Shaping a nanobody against Cu-Zn superoxide dismutase

A threonine in a surface loop of the target, a eukaryotic Cu-Zn superoxide dismutase, offers a binder a methyl group to lean on and a hydroxyl and backbone for hydrogen bonds. Our binder is a 120-residue nanobody. All structures and binding effects here are computed predictions, not laboratory measurements.

The target sequence: MVKAVAVVRGDSTVKGIVTFEQASESEPTTVSWEISGNDPNALRGFHIHQFGDNTNGCTSAGPHFNPFGKNHGAPEDSERHVGDLGNITTDANGVAKGAKQDSLIKLFGENSILGRTVVVHSGTDDLGKGGHPDSLKTGNAGGRPACGVIGFSS

The starting nanobody: QVQLQESGGGLVQAGGSLRLSCAASGSISEFLLVGWYRQAPGKQRELVAHSFRGSSTEYADSVKGRFTISRDNAKNTVYLQMNSLKPEDTAVYYCNALRKSSGGKEYYYWGQGTQVTVSS

Co-folded model of the target and the binder:
Amino acid sequence: MVKAVAVVRGDSTVKGIVTFEQASESEPTTVSWEISGNDPNALRGFHIHQFGDNTNGCTSAGPHFNPFGKNHGAPEDSERHVGDLGNITTDANGVAKGAKQDSLIKLFGENSILGRTVVVHSGTDDLGKGGHPDSLKTGNAGGRPACGVIGFSS
Amino acid sequence: QVQLQESGGGLVQAGGSLRLSCAASGSISEFLLVGWYRQAPGKQRELVAHSFRGSSTEYADSVKGRFTISRDNAKNTVYLQMNSLKPEDTAVYYCNALRKSSGGKEYYYWGQGTQVTVSS
Repeated sequence: MVKAVAVVRGDSTVKGIVTFEQASESEPTTVSWEISGNDPNALRGFHIHQFGDNTNGCTSAGPHFNPFGKNHGAPEDSERHVGDLGNITTDANGVAKGAKQDSLIKLFGENSILGRTVVVHSGTDDLGKGGHPDSLKTGNAGGRPACGVIGFSS
Repeated sequence: QVQLQESGGGLVQAGGSLRLSCAASGSISEFLLVGWYRQAPGKQRELVAHSFRGSSTEYADSVKGRFTISRDNAKNTVYLQMNSLKPEDTAVYYCNALRKSSGGKEYYYWGQGTQVTVSS
């Protein structure tokens, strides 16, 4: 069992916590989040980016974590970045709280997400299906109002 | 401007079924997503289901296995099939949709709501 956490914040009202748990490398990873300060009743892109580098805020985290060189997609697509976790949904108070399992992100091995950055985007991830030039790269999800480096948790 | 109008609400006994419809004034193929939310008395509005362009769907945990969202592009209508209804499903149900422009600007549309009441 490995547990990880990211404290998501930035130069914005968006803030919160994302947790990750994985029993073993062969088991799915459970991702849980509670993030406030967003627009109400909206979808926001939710991705793991390659670098745990916050020296230039969330921009220095680099691109989506994509160790296998694929196009951007939905979490359920075979064609997706490892970091492509889709959208989180905000409630009437602008709070996104939820959990899901993912089979592609890992807390073990050389493609572990530990030391990388989770980013909550300013717009909706089109899941590679928006028909925009950036759909297959970023899901046209907009800017990066908040992010956090993923570290070991107790 | 796109308008959304829900129908199919009503009173139903626990264990029963209802099918909600949401008619759009324009083509539903233009939307990145369509969905259903609900609001029970004294509660905040909550997601029930989303259907993304393509095959992706998402359901609230409380309705998984009982509710099914679907689209009919020919009729420009979104459906919510609700089976095995429970008193806690009592709420006003709202259809919504998202259109995203080429410039990335997001346009959300909401219907007026339809009441669903599940009696025990």

Numbering runs sequentially along each chain and follows no antibody scheme. The threonine is target Thr124, met at the start by the binder's CDR1 and CDR3 loops. CDR1 and CDR2 cover target Leu43, on a strand, while the binder's framework rests against target Asn41 and Thr89. This nanobody is our first working design.

We begin with Gly54→Leu in CDR2, where the glycine grazes target Lys129. The predicted interaction with the target suffers, and the mutation is dropped. The variant has no reliable pose, so we can only suppose that the loop needs glycine's flexibility or lacks room for leucine.

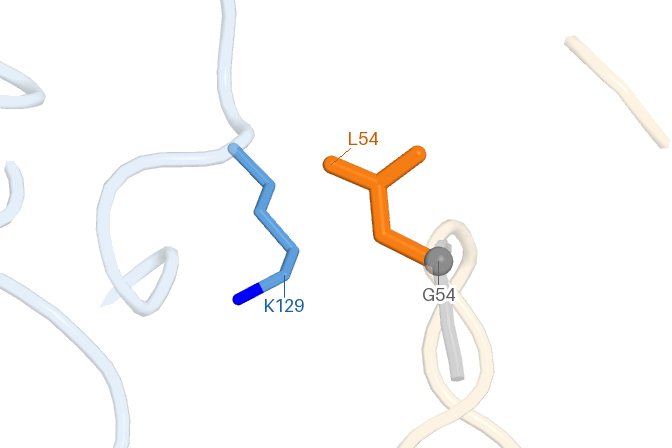
Gly54→Leu is laid onto the earlier pose near target Lys129, with the old side chain gray, the new one orange and target residues blue. Throughout, dashed lines are the polar contacts of just the one model drawn; the text follows the consensus of the predictions, so the two can differ.

Phe52→His and Ser56→His come together in CDR2. The phenylalanine lies against target Leu43 and Leu127, and the serine hydrogen-bonds to target Glu76. With this pair, predicted binding weakens sharply, and the working design stands. No dependable pose emerges. A polar ring may suit the leucines poorly, or histidine may be too large for serine's place.

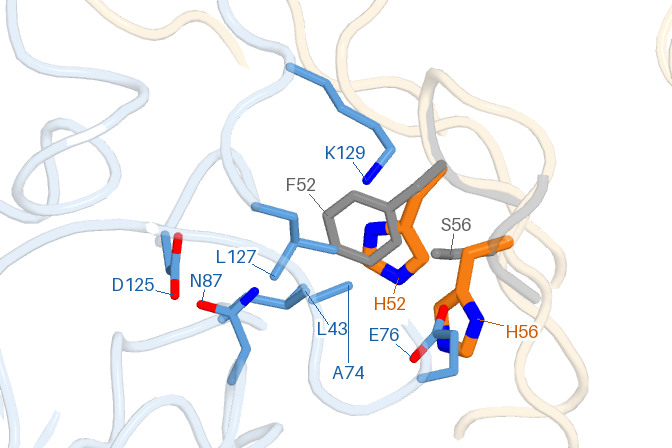
Phe52→His and Ser56→His are overlaid on the earlier pose, with target Leu43, Glu76 and Leu127.

The next variant combines Leu32→Pro in CDR1 with Lys100→Arg in CDR3. The leucine touches target Thr124 and Asp126, and the lysine hydrogen-bonds to the backbone of target Thr124 and Asn140. Where both mutations are made, computed affinity falls steeply, and neither is kept. The binder cannot be placed with confidence. Proline may distort CDR1, but its effect cannot be separated from arginine's.

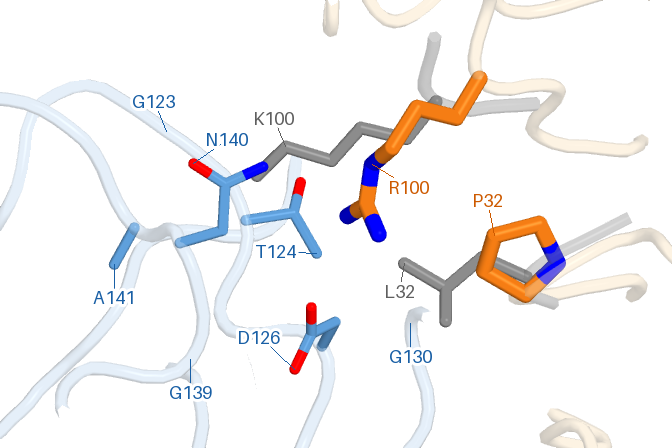
Leu32→Pro and Lys100→Arg are set on the earlier pose, with target Thr124, Asp126 and Asn140.

Ser102→Arg changes a CDR3 residue whose backbone hydrogen-bonds to target His132. This variant is expected to keep roughly the affinity of the working design, which stays as it is. The arginine finds no lasting partner, suggesting that the His132 bond contributes little.

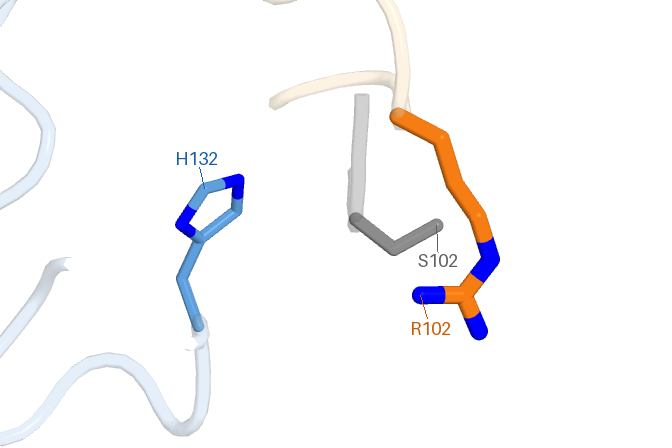
Ser102→Arg is shown with target His132.

Now take Leu33→Val in CDR1, with Ser101→Thr and Gly103→Ser in CDR3. The leucine rests on target Leu43, while the other two have no stable target contact. The modelled interaction gains greatly in strength, and this variant becomes the working design. Val33 still meets Leu43, Thr101 brushes target Asn140, and Ser103 stays free of the target. The shorter valine may let the surfaces settle together, though no single mutation can claim the gain.

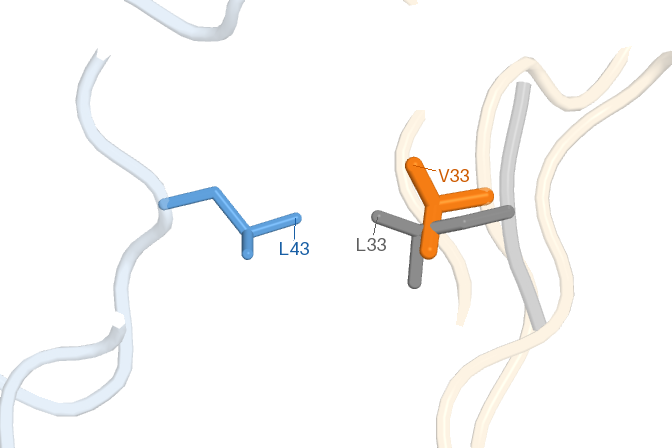
Leu33→Val is shown with target Leu43.

Ser55→Gly and Glu58→Asp both lie in CDR2. The serine has no regular partner, and the glutamate lightly touches target Leu43 and Thr89. Judged against the working design, the pair confers improved predicted binding and is carried forward. Neither new residue holds a target contact, so contacts do not explain the gain. Perhaps the loop turns more easily, or a charge withdraws from nonpolar Leu43.

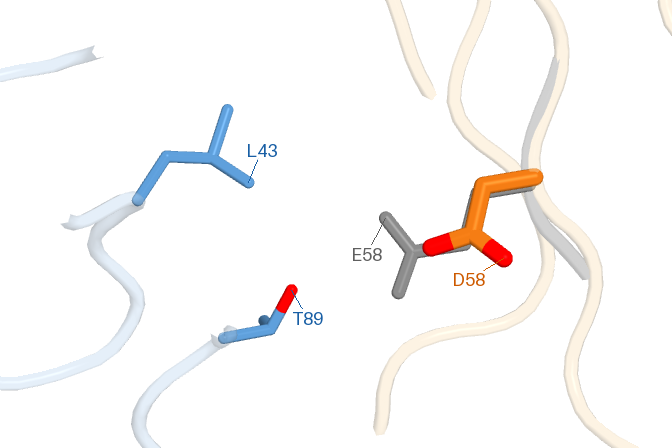
Glu58→Asp is shown with target Leu43 and Thr89.

Val33→Trp, His50→Leu and Lys100→Ser span all three CDRs. Val33 and CDR2's His50 sit against target Leu43, while Lys100 bonds to the target backbone. The computed interaction suffers badly, and the variant is set aside. Lacking a trustworthy pose, we can only infer that tryptophan crowds Leu43 or that serine falls short of lysine's partners.

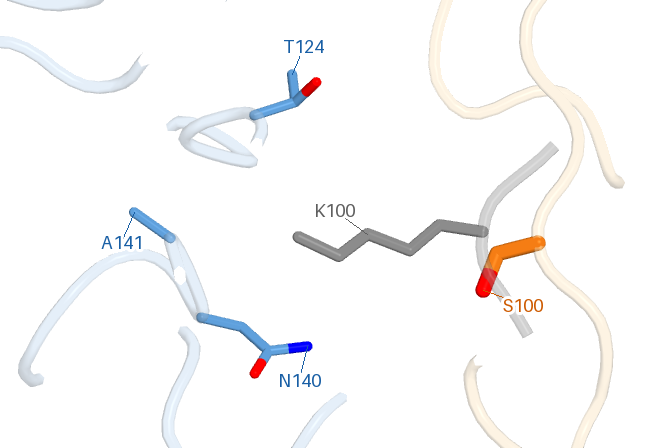
Lys100→Ser is overlaid on the earlier pose, with target Thr124, Asn140 and Ala141.

Lys100→Met and Tyr108→Asn alter CDR3, where the lysine reaches target Thr124 and Asn140 and the tyrosine leans on target Ala42. With these mutations, predicted binding weakens greatly, and the working design is unchanged. The pose is uncertain. Methionine approaches lysine in length but lacks its charged amino group, so it presumably forfeits the backbone hydrogen bonds.

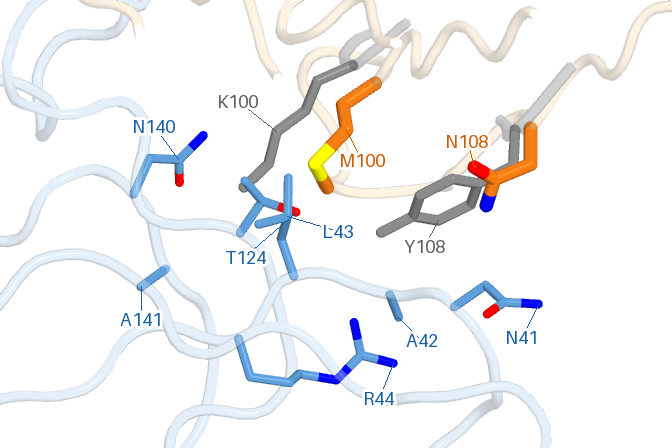
Lys100→Met and Tyr108→Asn are set on the earlier pose, with target Ala42, Thr124 and Asn140.

Val33→Ile and His50→Met change residues touching target Leu43. They come with Glu106→Tyr in CDR3, where the glutamate lies against target Gly123 and hydrogen-bonds to the side chain and backbone of target Thr124. Where all three are made, modelled affinity drops a long way, and none is retained. No clear pose results. Losing the carboxylate's grip on Thr124 is a plausible cause, as is disturbed packing at Leu43.

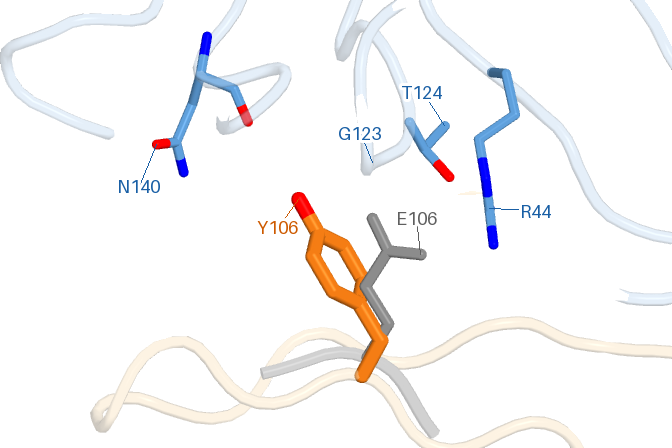
Glu106→Tyr is overlaid on the earlier pose, with target Arg44, Gly123 and Thr124.

Leu32→Ile comes alone, at the CDR1 position that touches target Thr124 and Asp126. The variant is predicted to lose much affinity, so leucine stays. There is no reliable pose to inspect, but the two residues are isomers, which points to shape. Branching nearer the backbone probably fits this spot poorly.

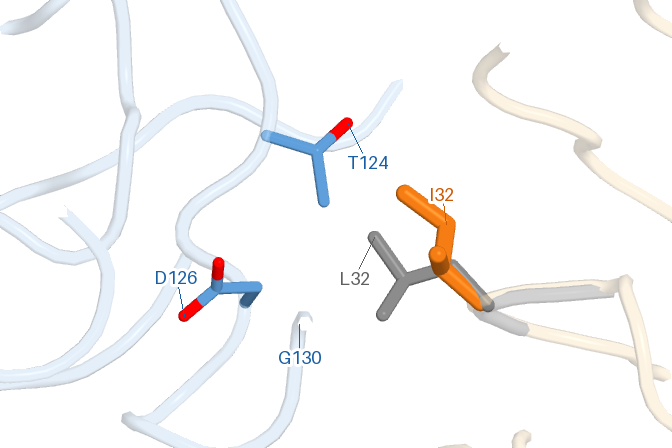
Leu32→Ile is set on the earlier pose, with target Thr124, Asp126 and Gly130.

Ser56→Ala, at the partner of target Glu76, is paired with Lys100→Arg, at the partner of target Thr124 and Asn140. The computed interaction loses considerable strength against the working design, and the pair is dropped. Arginine keeps lysine's backbone bonds, adds one to target Gly139 and forms a salt bridge with target Asp126. Alanine only skims target Glu76 and Leu127, and the binder's Trp110 loses target Asn41. The new bonds apparently fail to repay the missing hydroxyl or the cost of accommodating arginine.

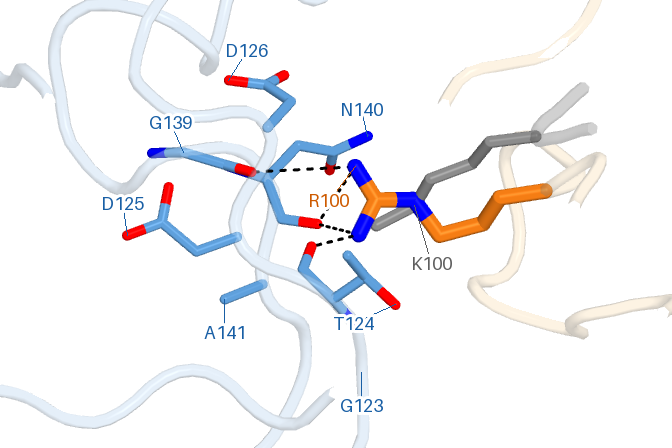
Lys100→Arg is shown with target Thr124, Asp126, Gly139 and Asn140.

Next come Val33→Leu, against target Leu43, and Gly104→Asn, at a CDR3 glycine that just reaches target Asn140. Judged against the working design, they confer much diminished predicted binding and are not kept. Asn104 hydrogen-bonds to Asn140, but Leu33 has no lasting target contact. Either lost packing or a stiffer CDR3 could be responsible.

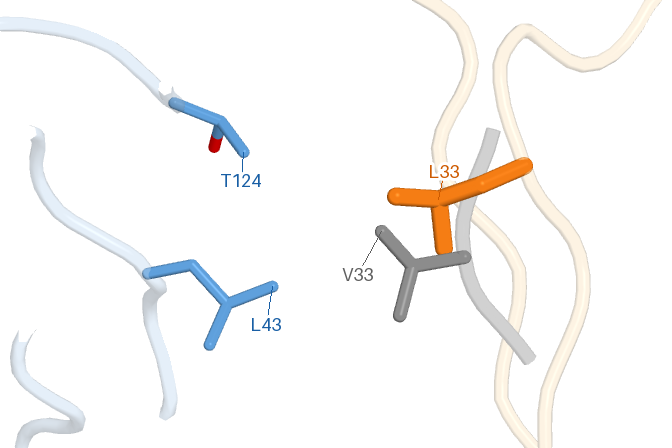
Val33→Leu is shown with target Leu43 and Thr124.

Val33→Leu also appears with Ser103→Gly, replacing the valine on target Leu43 and a serine with no stable partner. The modelled interaction suffers heavily, and the working design stands. Leu33 does touch Leu43 here, but the binder shifts its pose. Valine arrived with a large gain and both returns to leucine accompany large losses, so a preference for valine is the simplest inference, although none of these variants isolates it.

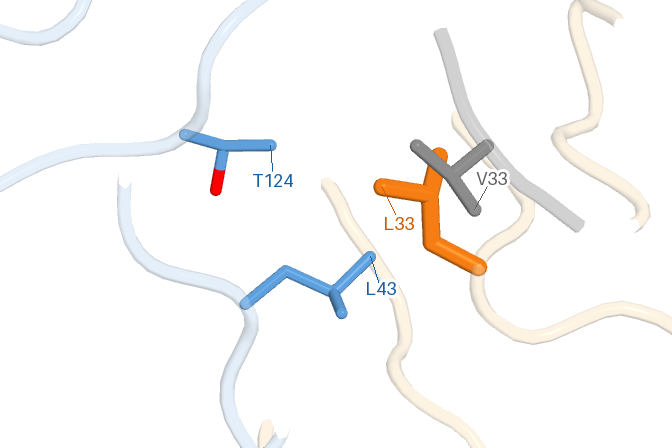
Val33→Leu in this variant is drawn beside target Leu43 and Thr124.

Leu98→Ala changes a CDR3 residue that presses on target Thr124. With this mutation, predicted binding weakens severely, and leucine is retained. Alanine makes no sustained contact, suggesting that the longer nonpolar side chain is needed to cover the threonine.

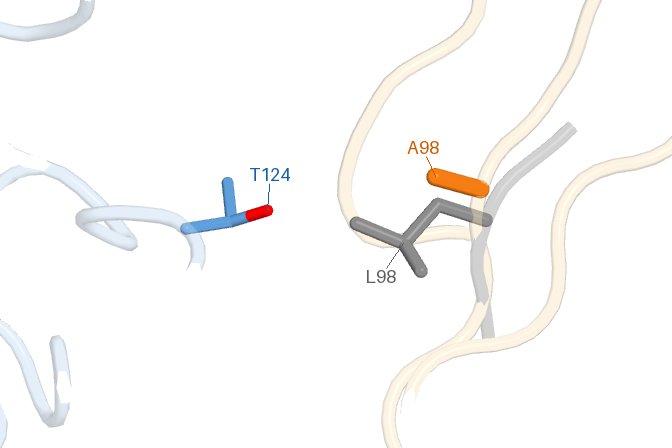
Leu98→Ala is shown with target Thr124.

Tyr108→Asn is now made alone, at the CDR3 tyrosine lying on target Ala42. Here the binder's computed affinity climbs, and the mutation is adopted. Asn108 has no persistent target contact, so the contacts leave the gain unexplained, though removing a bulky ring may help its neighbors settle. The result also points to Lys100→Met as the source of the loss when the two were combined.

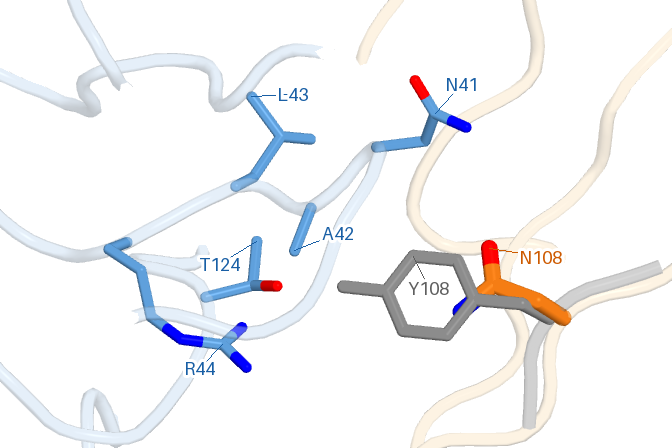
Tyr108→Asn is shown with target Ala42, Arg44 and Thr124.

This last variant is the best overall, with far better predicted binding than the start and a confidently modelled interface. It carries Leu33→Val, Ser55→Gly, Glu58→Asp, Ser101→Thr, Gly103→Ser and Tyr108→Asn.

Its sequence: QVQLQESGGGLVQAGGSLRLSCAASGSISEFLVVGWYRQAPGKQRELVAHSFRGGSTDYADSVKGRFTISRDNAKNTVYLQMNSLKPEDTAVYYCNALRKTSSGKEYNYWGQGTQVTVSS

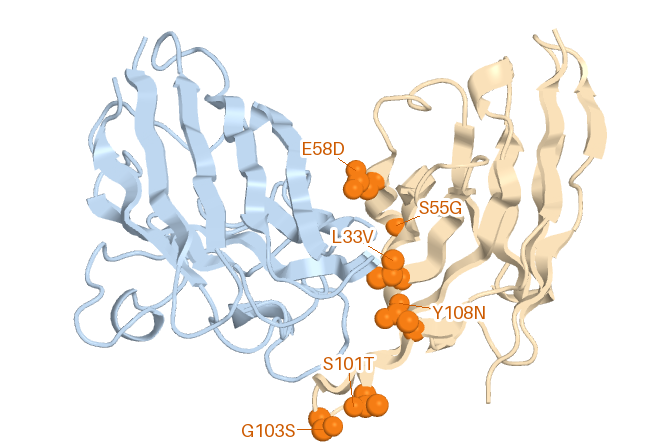
The final complex has the target in pale blue and the binder in pale orange, with side chains that differ from the start as orange spheres.

What does this target want? Around target Thr124 and Asp126, the predictions favor leucines at binder positions 32 and 98, the preferences best supported by single mutations. They also favor keeping binder Lys100 and Glu106 as hydrogen-bonding partners for Thr124. Over target Leu43 they favor the binder's compact Val33 and the rings of His50 and Phe52, with the small hydroxyl of Ser56 facing target Glu76. The evidence for these six positions comes from combined mutations. The binder's framework adds contacts that were never varied: Tyr37 and Trp110 on target Asn41, Leu47 on target Thr89, and Gln44 on target Ala92 and Asn93.

The predictions argue against isoleucine at binder position 32, alanine at 98, leucine at 54 and, less directly, anything larger than valine at 33 or a replacement for lysine at 100. At 108 they prefer small, polar asparagine to tyrosine. Overall they favor a close fit around target Leu43 and Thr124 over simply adding contacts.